Designing a minibinder against a DUF4019 domain

How does a small protein hold on to a surface that is greasy in the middle and charged around the rim? That is the problem posed by our target, a DUF4019 domain-containing protein from Oceanospirillales. Its site combines hydrophobic side chains from a sheet and nearby helices with lysines, carboxylates and backbone groups, all of which need suitable partners once water is displaced.

The target sequence is: MFKRVAAVLLLGLISFTSMAADSVSREEMATISAQKWLEMMDVHAWDKVWGGSSEFFRKEMPVDHWGRMVVDHRKPLGKFISRKLQGTEYKNLKEGTLPGEYIVVKFASSYEKKAVIEVVVTYKEKDGVWRSSGYLVADSKS

We start from this 70-residue minibinder: QEKEDFKHPSLPPEFAEEMEGMTVEEAIEYVEEKIEELEEELEEEEEEDEELEAEKAFLEIFLLALRYFQ

Predicted complex (target, then binder):
């Protein structure tokens, strides 16, 4: 009797795990990548920011330069408080300099001195990982 | 017409300076025009120009952000 009850519970757990794995979308994966990239910038972990950046971005934007640019642009904003996903948009660029799959990830973010919109452009690299290739920050005007 | 105070840390400084004070719609037009100018320069050159291609790629990627920002 006890062995049969344990088997039923085990089967239920396997089913839930399988369903959760099947529901992960490219948009969710790109959002996770963009969120982590921004979080590493928030704490100045530039080596980890580098690892989350696309090959193009790493080649064309030296990590020390990027770090200085982020710090300077963030000074008028004050300390980071919170970030909320607002949406994503998938684009498949068939032409241009870097053809391929992009997901644009938009956040509503609060800093001590301003509310801003942060947009991260992610690019699906050859290993299937979404990596950051562009960043836009604008004042939130609501 | 509402001005946007947005920052472009992923663009070369000369483009970022020229876009200060632009609306998103104006920035989109500016970036589209710059991409066309770079395409013409790349066609006229006898050799591959990696710097101009990188500038065009940065603008193309930034354009995706601008178009979704609205």
């Amino acid at each position: 009797m006890f062995k049969r009850v344990a088997a039923v519970l085990l089967l239920g757990l396997i089913s839930f795990t399988s369903m959760a794995a099947d529901s992960v979308s490219r948009e969710e994966m790109a959002t996770i990548s963009a969120q982590k990239w921004l979080e590493m910038m928030d704490v100045h972990a530039w080596d980890k920011v580098w690892g989350g950046s696309s090959e193009f971005f790493r080649k064309e934007m030296p990590v020390d330069h990027w770090g200085r640019m982020v710090v300077d642009h963030r000074k008028p904003l004050g300390k980071f408080i919170s970030r909320k996903l607002q949406g994503t948009e998938y684009k498949n660029l068939k032409e241009g300099t870097l053809p391929g799959e992009y997901i644009v990830v938009k956040f509503a973010s609060s800093y001590e001195k301003k509310a801003v919109i942060e947009v991260v452009v992610t690019y699906k690299e050859k290993d299937g990982v979404w990596r950051s290739s562009g960043y836009l920050v604008a004042d939130s005007k609501s | 017409q509402e001005k946007e105070d947005f920052k472009h840390p992923s663009l070369p400084p000369e483009f970022a300076e020229e876009m200060e004070g632009m609306t998103v719609e104006e920035a989109i037009e500016y970036v589209e025009e710059k991409i066309e100018e770079l395409e013409e320069e790349l066609e006229e050159e006898e050799e591959e120009d990696e710097e101009l291609e990188a500038e065009k790629a940065f603008l193309e990627i930034f354009l995706l952000a601008l178009r979704y920002f609205q």

Every structure and outcome here is a computational prediction, and none comes from an assay. At the start, binder residues 5 to 7 form a strand that pairs with target V137 and D139. In the following loop, binder P9 rests against target W66, M69, H73 and Y135, while the binder's third helix lies across the sheet. In each round a script edits the binder, and we compare the result with the parent, the best design so far.

Round 1. The edits are K7R and F69Y. Binder K7 leans on target H73 and pairs with the V137 backbone, while binder F69 touches target I117, L136 and A138 and makes a backbone hydrogen bond to K106. With both edits in place, the binder appears in the model to outbind the parent. R7 keeps the strand pairing, reaches target P76 and hydrogen-bonds to the H73 backbone, despite the like charge of K114 nearby. Y69 keeps its packing and trades the K106 bond for one to the target's D139 backbone. Either new bond could help, and both edits go forward.

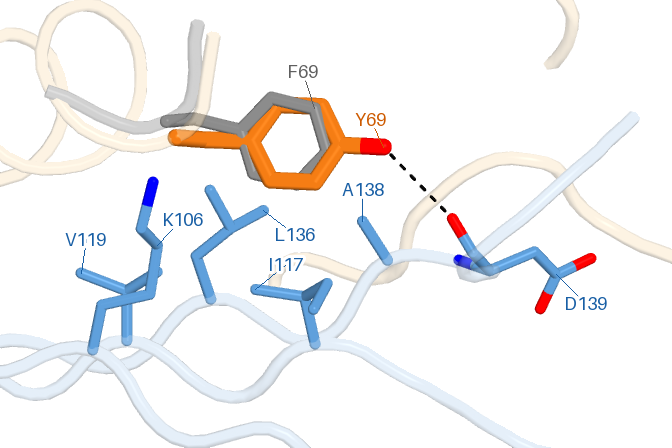
F69Y near target K106, I117, L136, A138 and D139, with the old side chain gray, the new one orange and target residues blue. The close-ups each come from a single predicted structure, whose polar contacts are dashed; the text goes by what most predictions agree on, which may be fewer bonds.

Round 2. Next come A54I and L64Y. Binder A54 sits against target E60, and binder L64 nestles among target L93, Y102 and V121. Our model estimates that the pair greatly diminishes binding. I54 adds contact with target F56, but Y64 keeps only L93, and the binder's own E60 leaves target G96. A rigid ring may fit poorly where leucine sat, although the bulkier residue at 54 could share the blame.

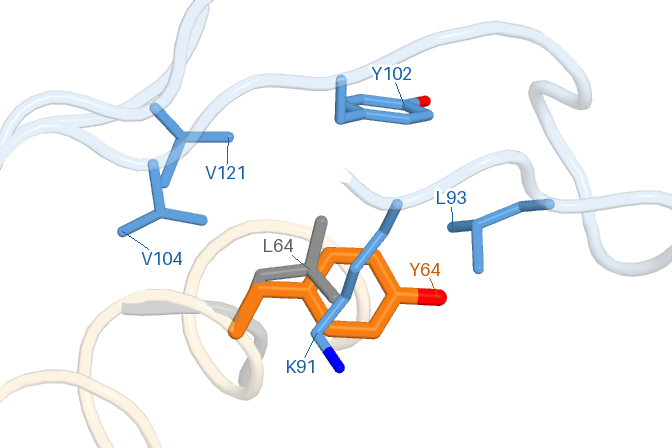
L64Y among target K91, L93, Y102, V104 and V121.

Round 3. Now we try R7Q and L66F. Binder R7 engages target H73 and P76, and binder L66 touches target L136. Relative to the parent, this pair is predicted to be detrimental to binding. Q7 retains the strand pairing but loses P76 and the bond to the H73 backbone. F66 still meets L136, while binder F62 loses that contact and binder I61 loses target Y102. Shorter reach at 7 and crowding at 66 are both plausible causes.

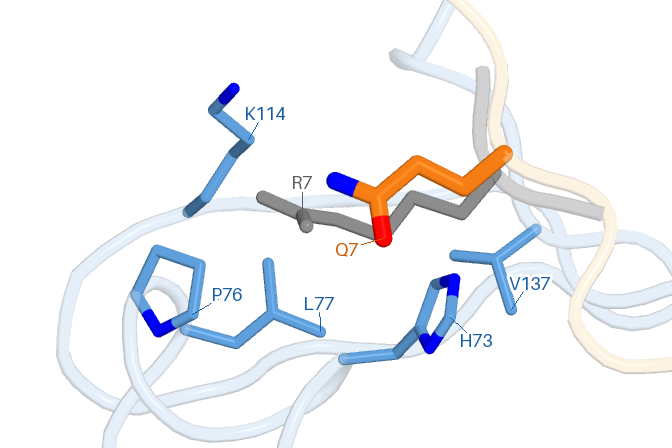
R7Q beside target H73, P76, K114 and V137.

Round 4. Here the edits are K56P and L64V. Binder K56 hydrogen-bonds to target T97, and binder L64 lies against target L93, Y102 and V121. The thing to know is that together they sharply weaken the predicted interaction. P56 only grazes T97, binder E60 loses a hydrogen bond to that threonine, and V64 exchanges leucine's partners for target V104. Proline lacks the amide hydrogen a helix needs, and valine is short, so either could unsettle this stretch.

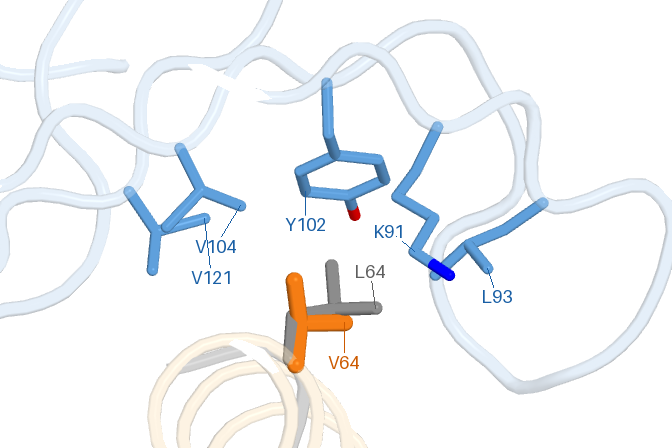
L64V among target K91, L93, Y102, V104 and V121.

Round 5. We pair E60T with L64Y. Binder E60 touches target G96 and hydrogen-bonds to both the backbone and side chain of T97, while binder L64 occupies its hydrophobic patch. With these edits, the modelled binder appears to underperform the parent by a wide margin. T60 makes no lasting contact, though binder E53 picks up a bond to T97. Y64 touches target K91, Y102 and V121 but misses L93. Threonine is probably too short to replace glutamate, and the ring may add to the cost.

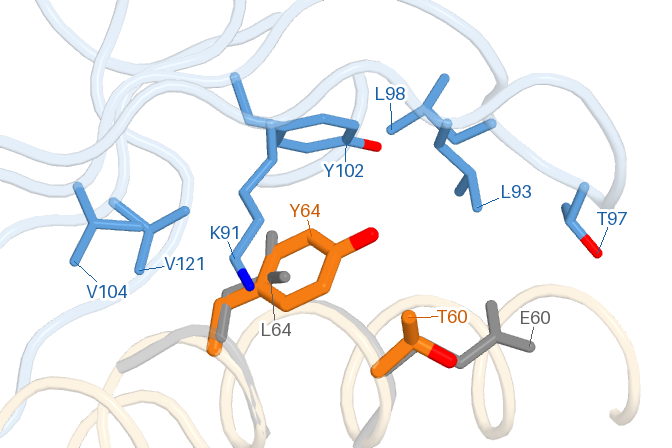
L64Y and E60T with target K91, L93, T97, Y102 and V121.

Round 6. The edits are E14K and Y68V. Binder E14 has no persistent target contact. Binder Y68 spreads over target G87, T88, E89, V104 and K106, hydrogen-bonding to the T88 backbone and, through its own backbone, to K106. Our model estimates that the pair boosts binding. K14 also stays clear of the target. V68 keeps E89, V104 and K106, including the backbone bond, but gives up G87 and T88, and binder I61 loses target Y102. The contacts do not explain the gain, which could come from a compact side chain at 68 or the charge reversal at 14. Both edits join the parent.

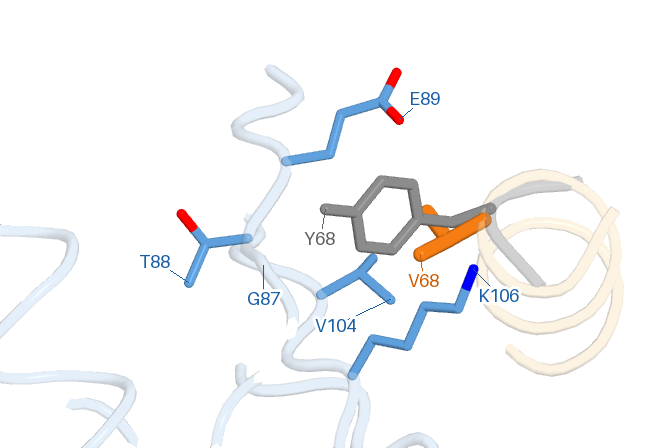
Y68V against target G87, T88, E89, V104 and K106.

Round 7. We turn to A57G and F58Q. Binder A57 touches target F56 and T97, and binder F58 covers target F56, F57, E60 and M61. In the prediction, the pair is roughly neutral for binding, so the parent stays. Q58 keeps only F56 and E60, but binder G57 and E53 make backbone hydrogen bonds to T97, and binder I61 regains target Y102. These gains may offset the lost aromatic packing.

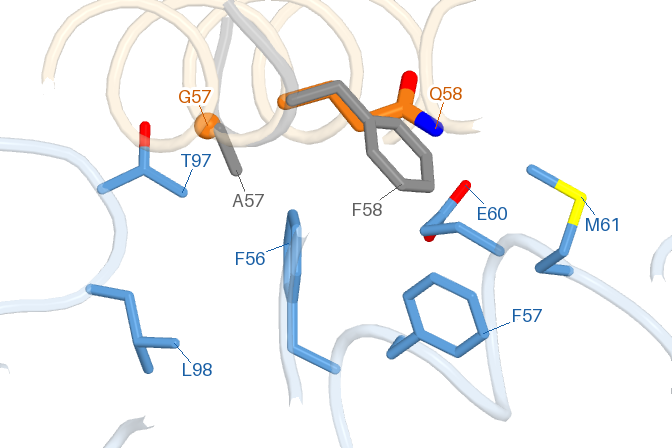
F58Q and A57G near target F56, F57, E60, M61 and T97.

Round 8. Consider D5N and Y69L. Binder D5 forms a salt bridge with target K114 and pairs with the backbone of D139, close to that residue's like charge. Binder Y69 touches target I117, L136, A138 and K141 and bonds to the D139 backbone. The point here is that the edits leave the predicted interaction about where it was, and neither is kept. N5 swaps the salt bridge for another hydrogen bond to D139, which also forms a salt bridge with binder R7. L69 packs against target I117, V119 and L136. Apparently the tyrosine's hydrogen bond can be spared in this combination.

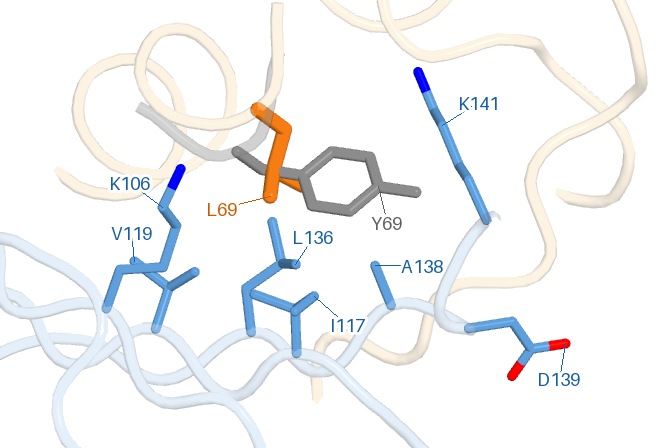
Y69L near target I117, V119, L136, A138, D139 and K141.

Round 9. The edits are E60R and L64Y. Binder E60 holds target G96 and T97, and binder L64 contacts target L93, Y102 and V121. With this pair, the binder is predicted to underperform the parent. The pose shifts, and R60 forms a salt bridge with the target's E60. Y64 moves to target F56, T97, Y102 and S133, hydrogen-bonding to the last two, while binder P9 loses target W66. These attractive new bonds seem not to repay the loss of the original seating.

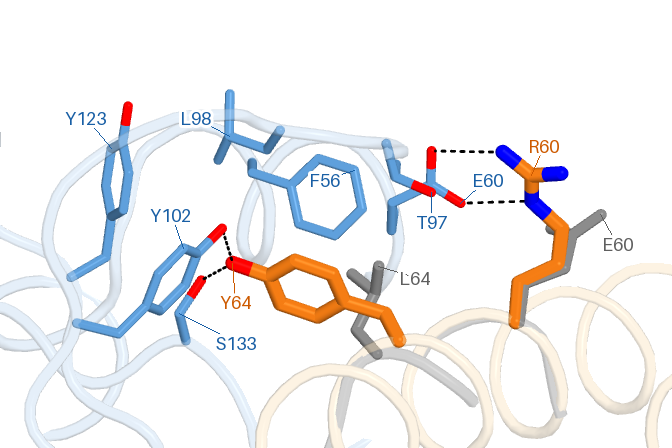
L64Y and E60R near target F56, E60, T97, Y102 and S133, with the old binder laid onto the new pose.

Round 10. Next are K56Q and E60K. Binder K56 now only brushes target G96 and T97, whereas binder E60 hydrogen-bonds to T97. Our model estimates that these edits diminish binding. The pose shifts again, leaving Q56 without a steady partner and K60 just skimming target F56 and E60. Salt bridges appear elsewhere, but binder A54 and A57 lose their packing. Because K56 was doing little, the lost glutamate is the likelier cause.

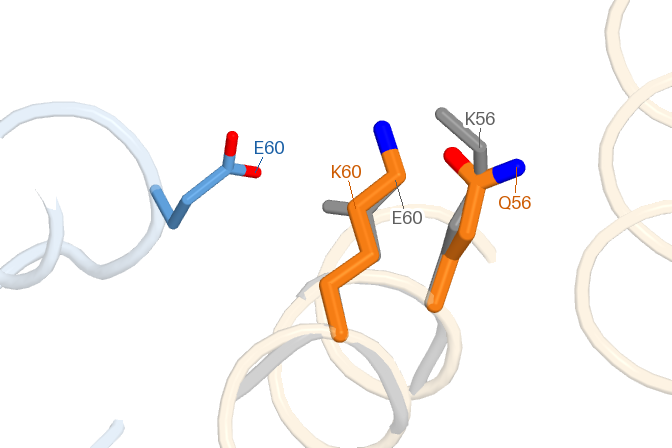
E60K and K56Q near target E60, with the old binder laid onto the new pose.

Round 11. We try A57I and L64F. Binder A57 rests on target F56 and T97, and binder L64 on target L93, Y102 and V121. Relative to the parent, the pair is expected to hurt binding. I57 adds target L98, and F64 trades L93 for K91. Notice that binder E60, though unedited, loses G96 and its bonds to T97. Extra bulk on either side may push it away from that loop.

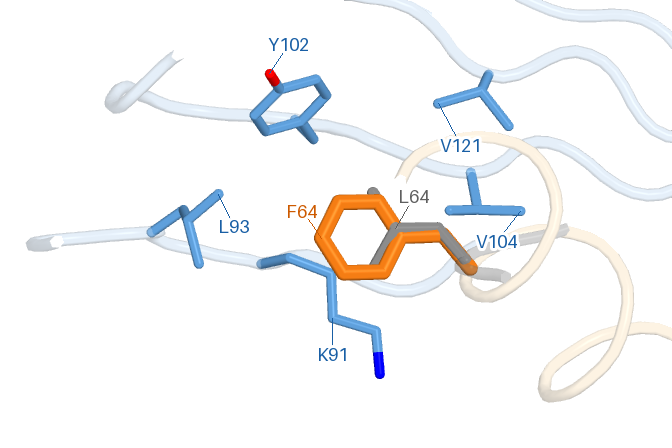
L64F among target K91, L93, Y102, V104 and V121.

Round 12. The edits are D5E and A54G. Binder D5 engages target K114 and D139, and binder A54 touches target E60. What matters here is that the pair weakens the predicted interaction. E5 reproduces the aspartate's contacts, but G54 scarcely meets the target, and binder L64 loses target V121. Glycine removes a packing methyl group and tends to loosen helices, so it is the more natural suspect.

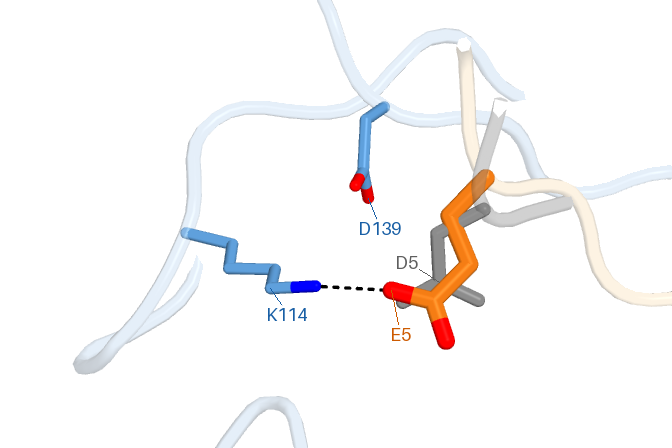
D5E beside target K114 and D139.

Round 13. Now come S10G and I61T. Binder S10 touches target W66 and hydrogen-bonds to the Y135 backbone, while binder I61 packs against target F56, V121 and S133. With both edits, the binder appears in the model to fall short of the parent. G10 loses the hydrogen bond, and T61 retains only V121. Removing a hydroxyl from the loop and putting one on a greasy surface could each be costly.

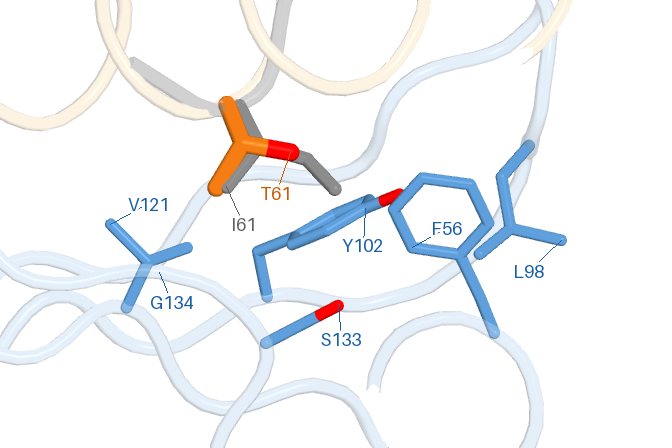
I61T among target F56, Y102, V121 and S133.

Round 14. We combine E4A with E60R. Binder E4 makes glancing contact with target K141, and binder E60 is bonded to target T97. Our model estimates that binding diminishes. A4 has no steady contact, and R60 again bridges to target E60 in a shifted pose, with binder A54 and A57 losing their earlier partners. The shift now occurs with L64 intact, which points toward the positive charge at binder position 60.

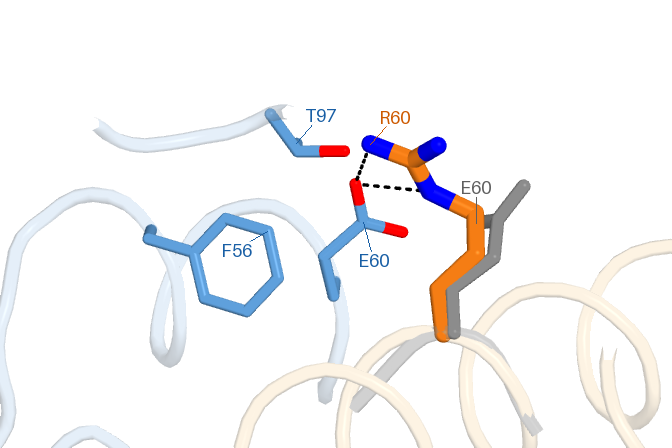
E60R near target F56, E60 and T97, with the old binder laid onto the new pose.

Round 15. The edits are S10I and F58Y. Binder S10 contacts target W66 and the Y135 backbone, and binder F58 spans target F56, F57, E60 and M61. The pair is predicted to be detrimental to binding. I10 touches Y135 without a hydrogen bond, and Y58 keeps only F56 and F57. Reduced contact at 58 was tolerated in round 7, so suspicion leans toward the missing serine hydroxyl, though neither edit is tested alone.

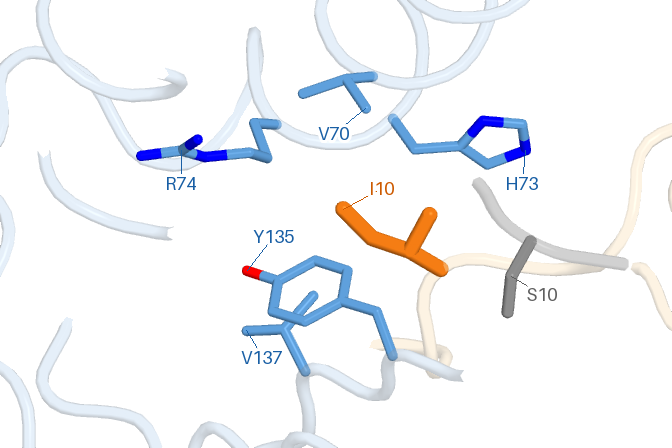
S10I near target V70, H73, R74, Y135 and V137, with the old binder laid onto the new pose.

Round 16. Here we have F6L and L66H. Binder F6 lies on target A138, and binder L66 on target L136. The thing to know is that this pair greatly weakens the predicted interaction. L6 touches both L136 and A138, but H66 hardly reaches L136, and binder L64, A65 and Y69 lose target V121, V119 and L136, respectively. A polar ring at 66 may disturb how the helix sits, though losing the aromatic ring at 6 could matter too.

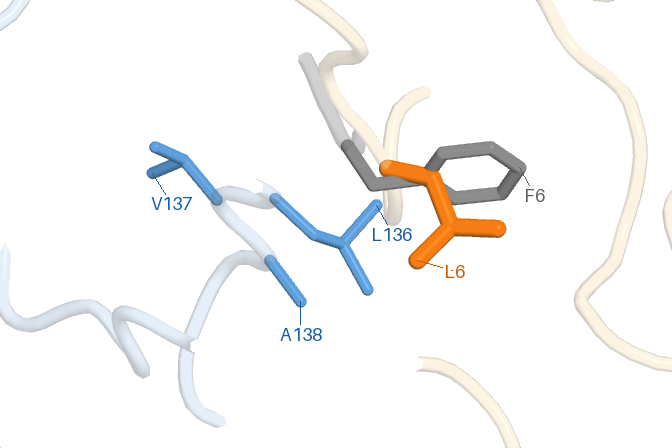
F6L against target L136, V137 and A138.

The best design overall comes from round 6 and carries K7R, E14K, Y68V and F69Y. It is predicted to bind better than the starting design, and its interface is modelled with confidence.

Its sequence is: QEKEDFRHPSLPPKFAEEMEGMTVEEAIEYVEEKIEELEEELEEEEEEDEELEAEKAFLEIFLLALRVYQ

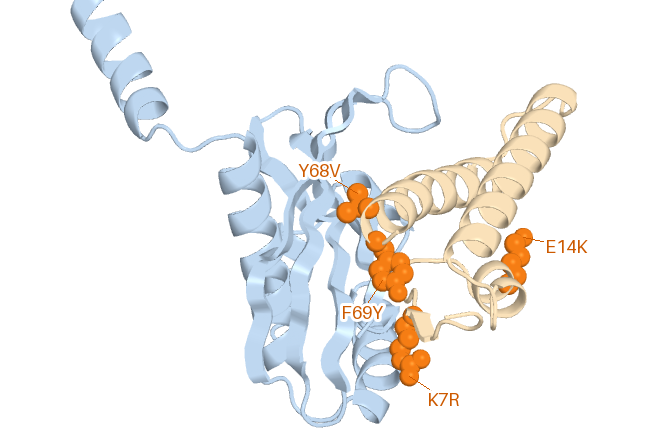
The final complex, with the target pale blue, the binder pale orange and the side chains that differ from the start as orange spheres.

So what does this target want? Because edits always come in pairs, our preferences for single residues are inferences. The predictions favor a binder strand paired with target V137 and D139, with phenylalanine at binder position 6 and arginine at 7 reaching the target's H73 backbone. In the binder's loop, P9, which is never edited, sits against target W66, and a serine at 10 supplies a hydrogen bond to the Y135 backbone.

Along the binder's helix, they favor alanine at 54, a small residue at 57 and glutamate at 60 to hold target T97. Aliphatic side chains at binder positions 61, 64 and 66 cover the sheet around target V121, L93 and L136. Compact valine suits binder position 68, and tyrosine suits 69. There is some latitude in the binder, since N5 with L69, and G57 with Q58, are about neutral as pairs.

The predictions argue against proline within the helix, polar residues at binder positions 61 or 66, and a ring or a shorter side chain in place of binder L64. They also argue against a positive charge at binder position 60, even when it gains a salt bridge. Overall, they favor side chains that let the helix lie close to the sheet while keeping the hydrogen bonds at its edges.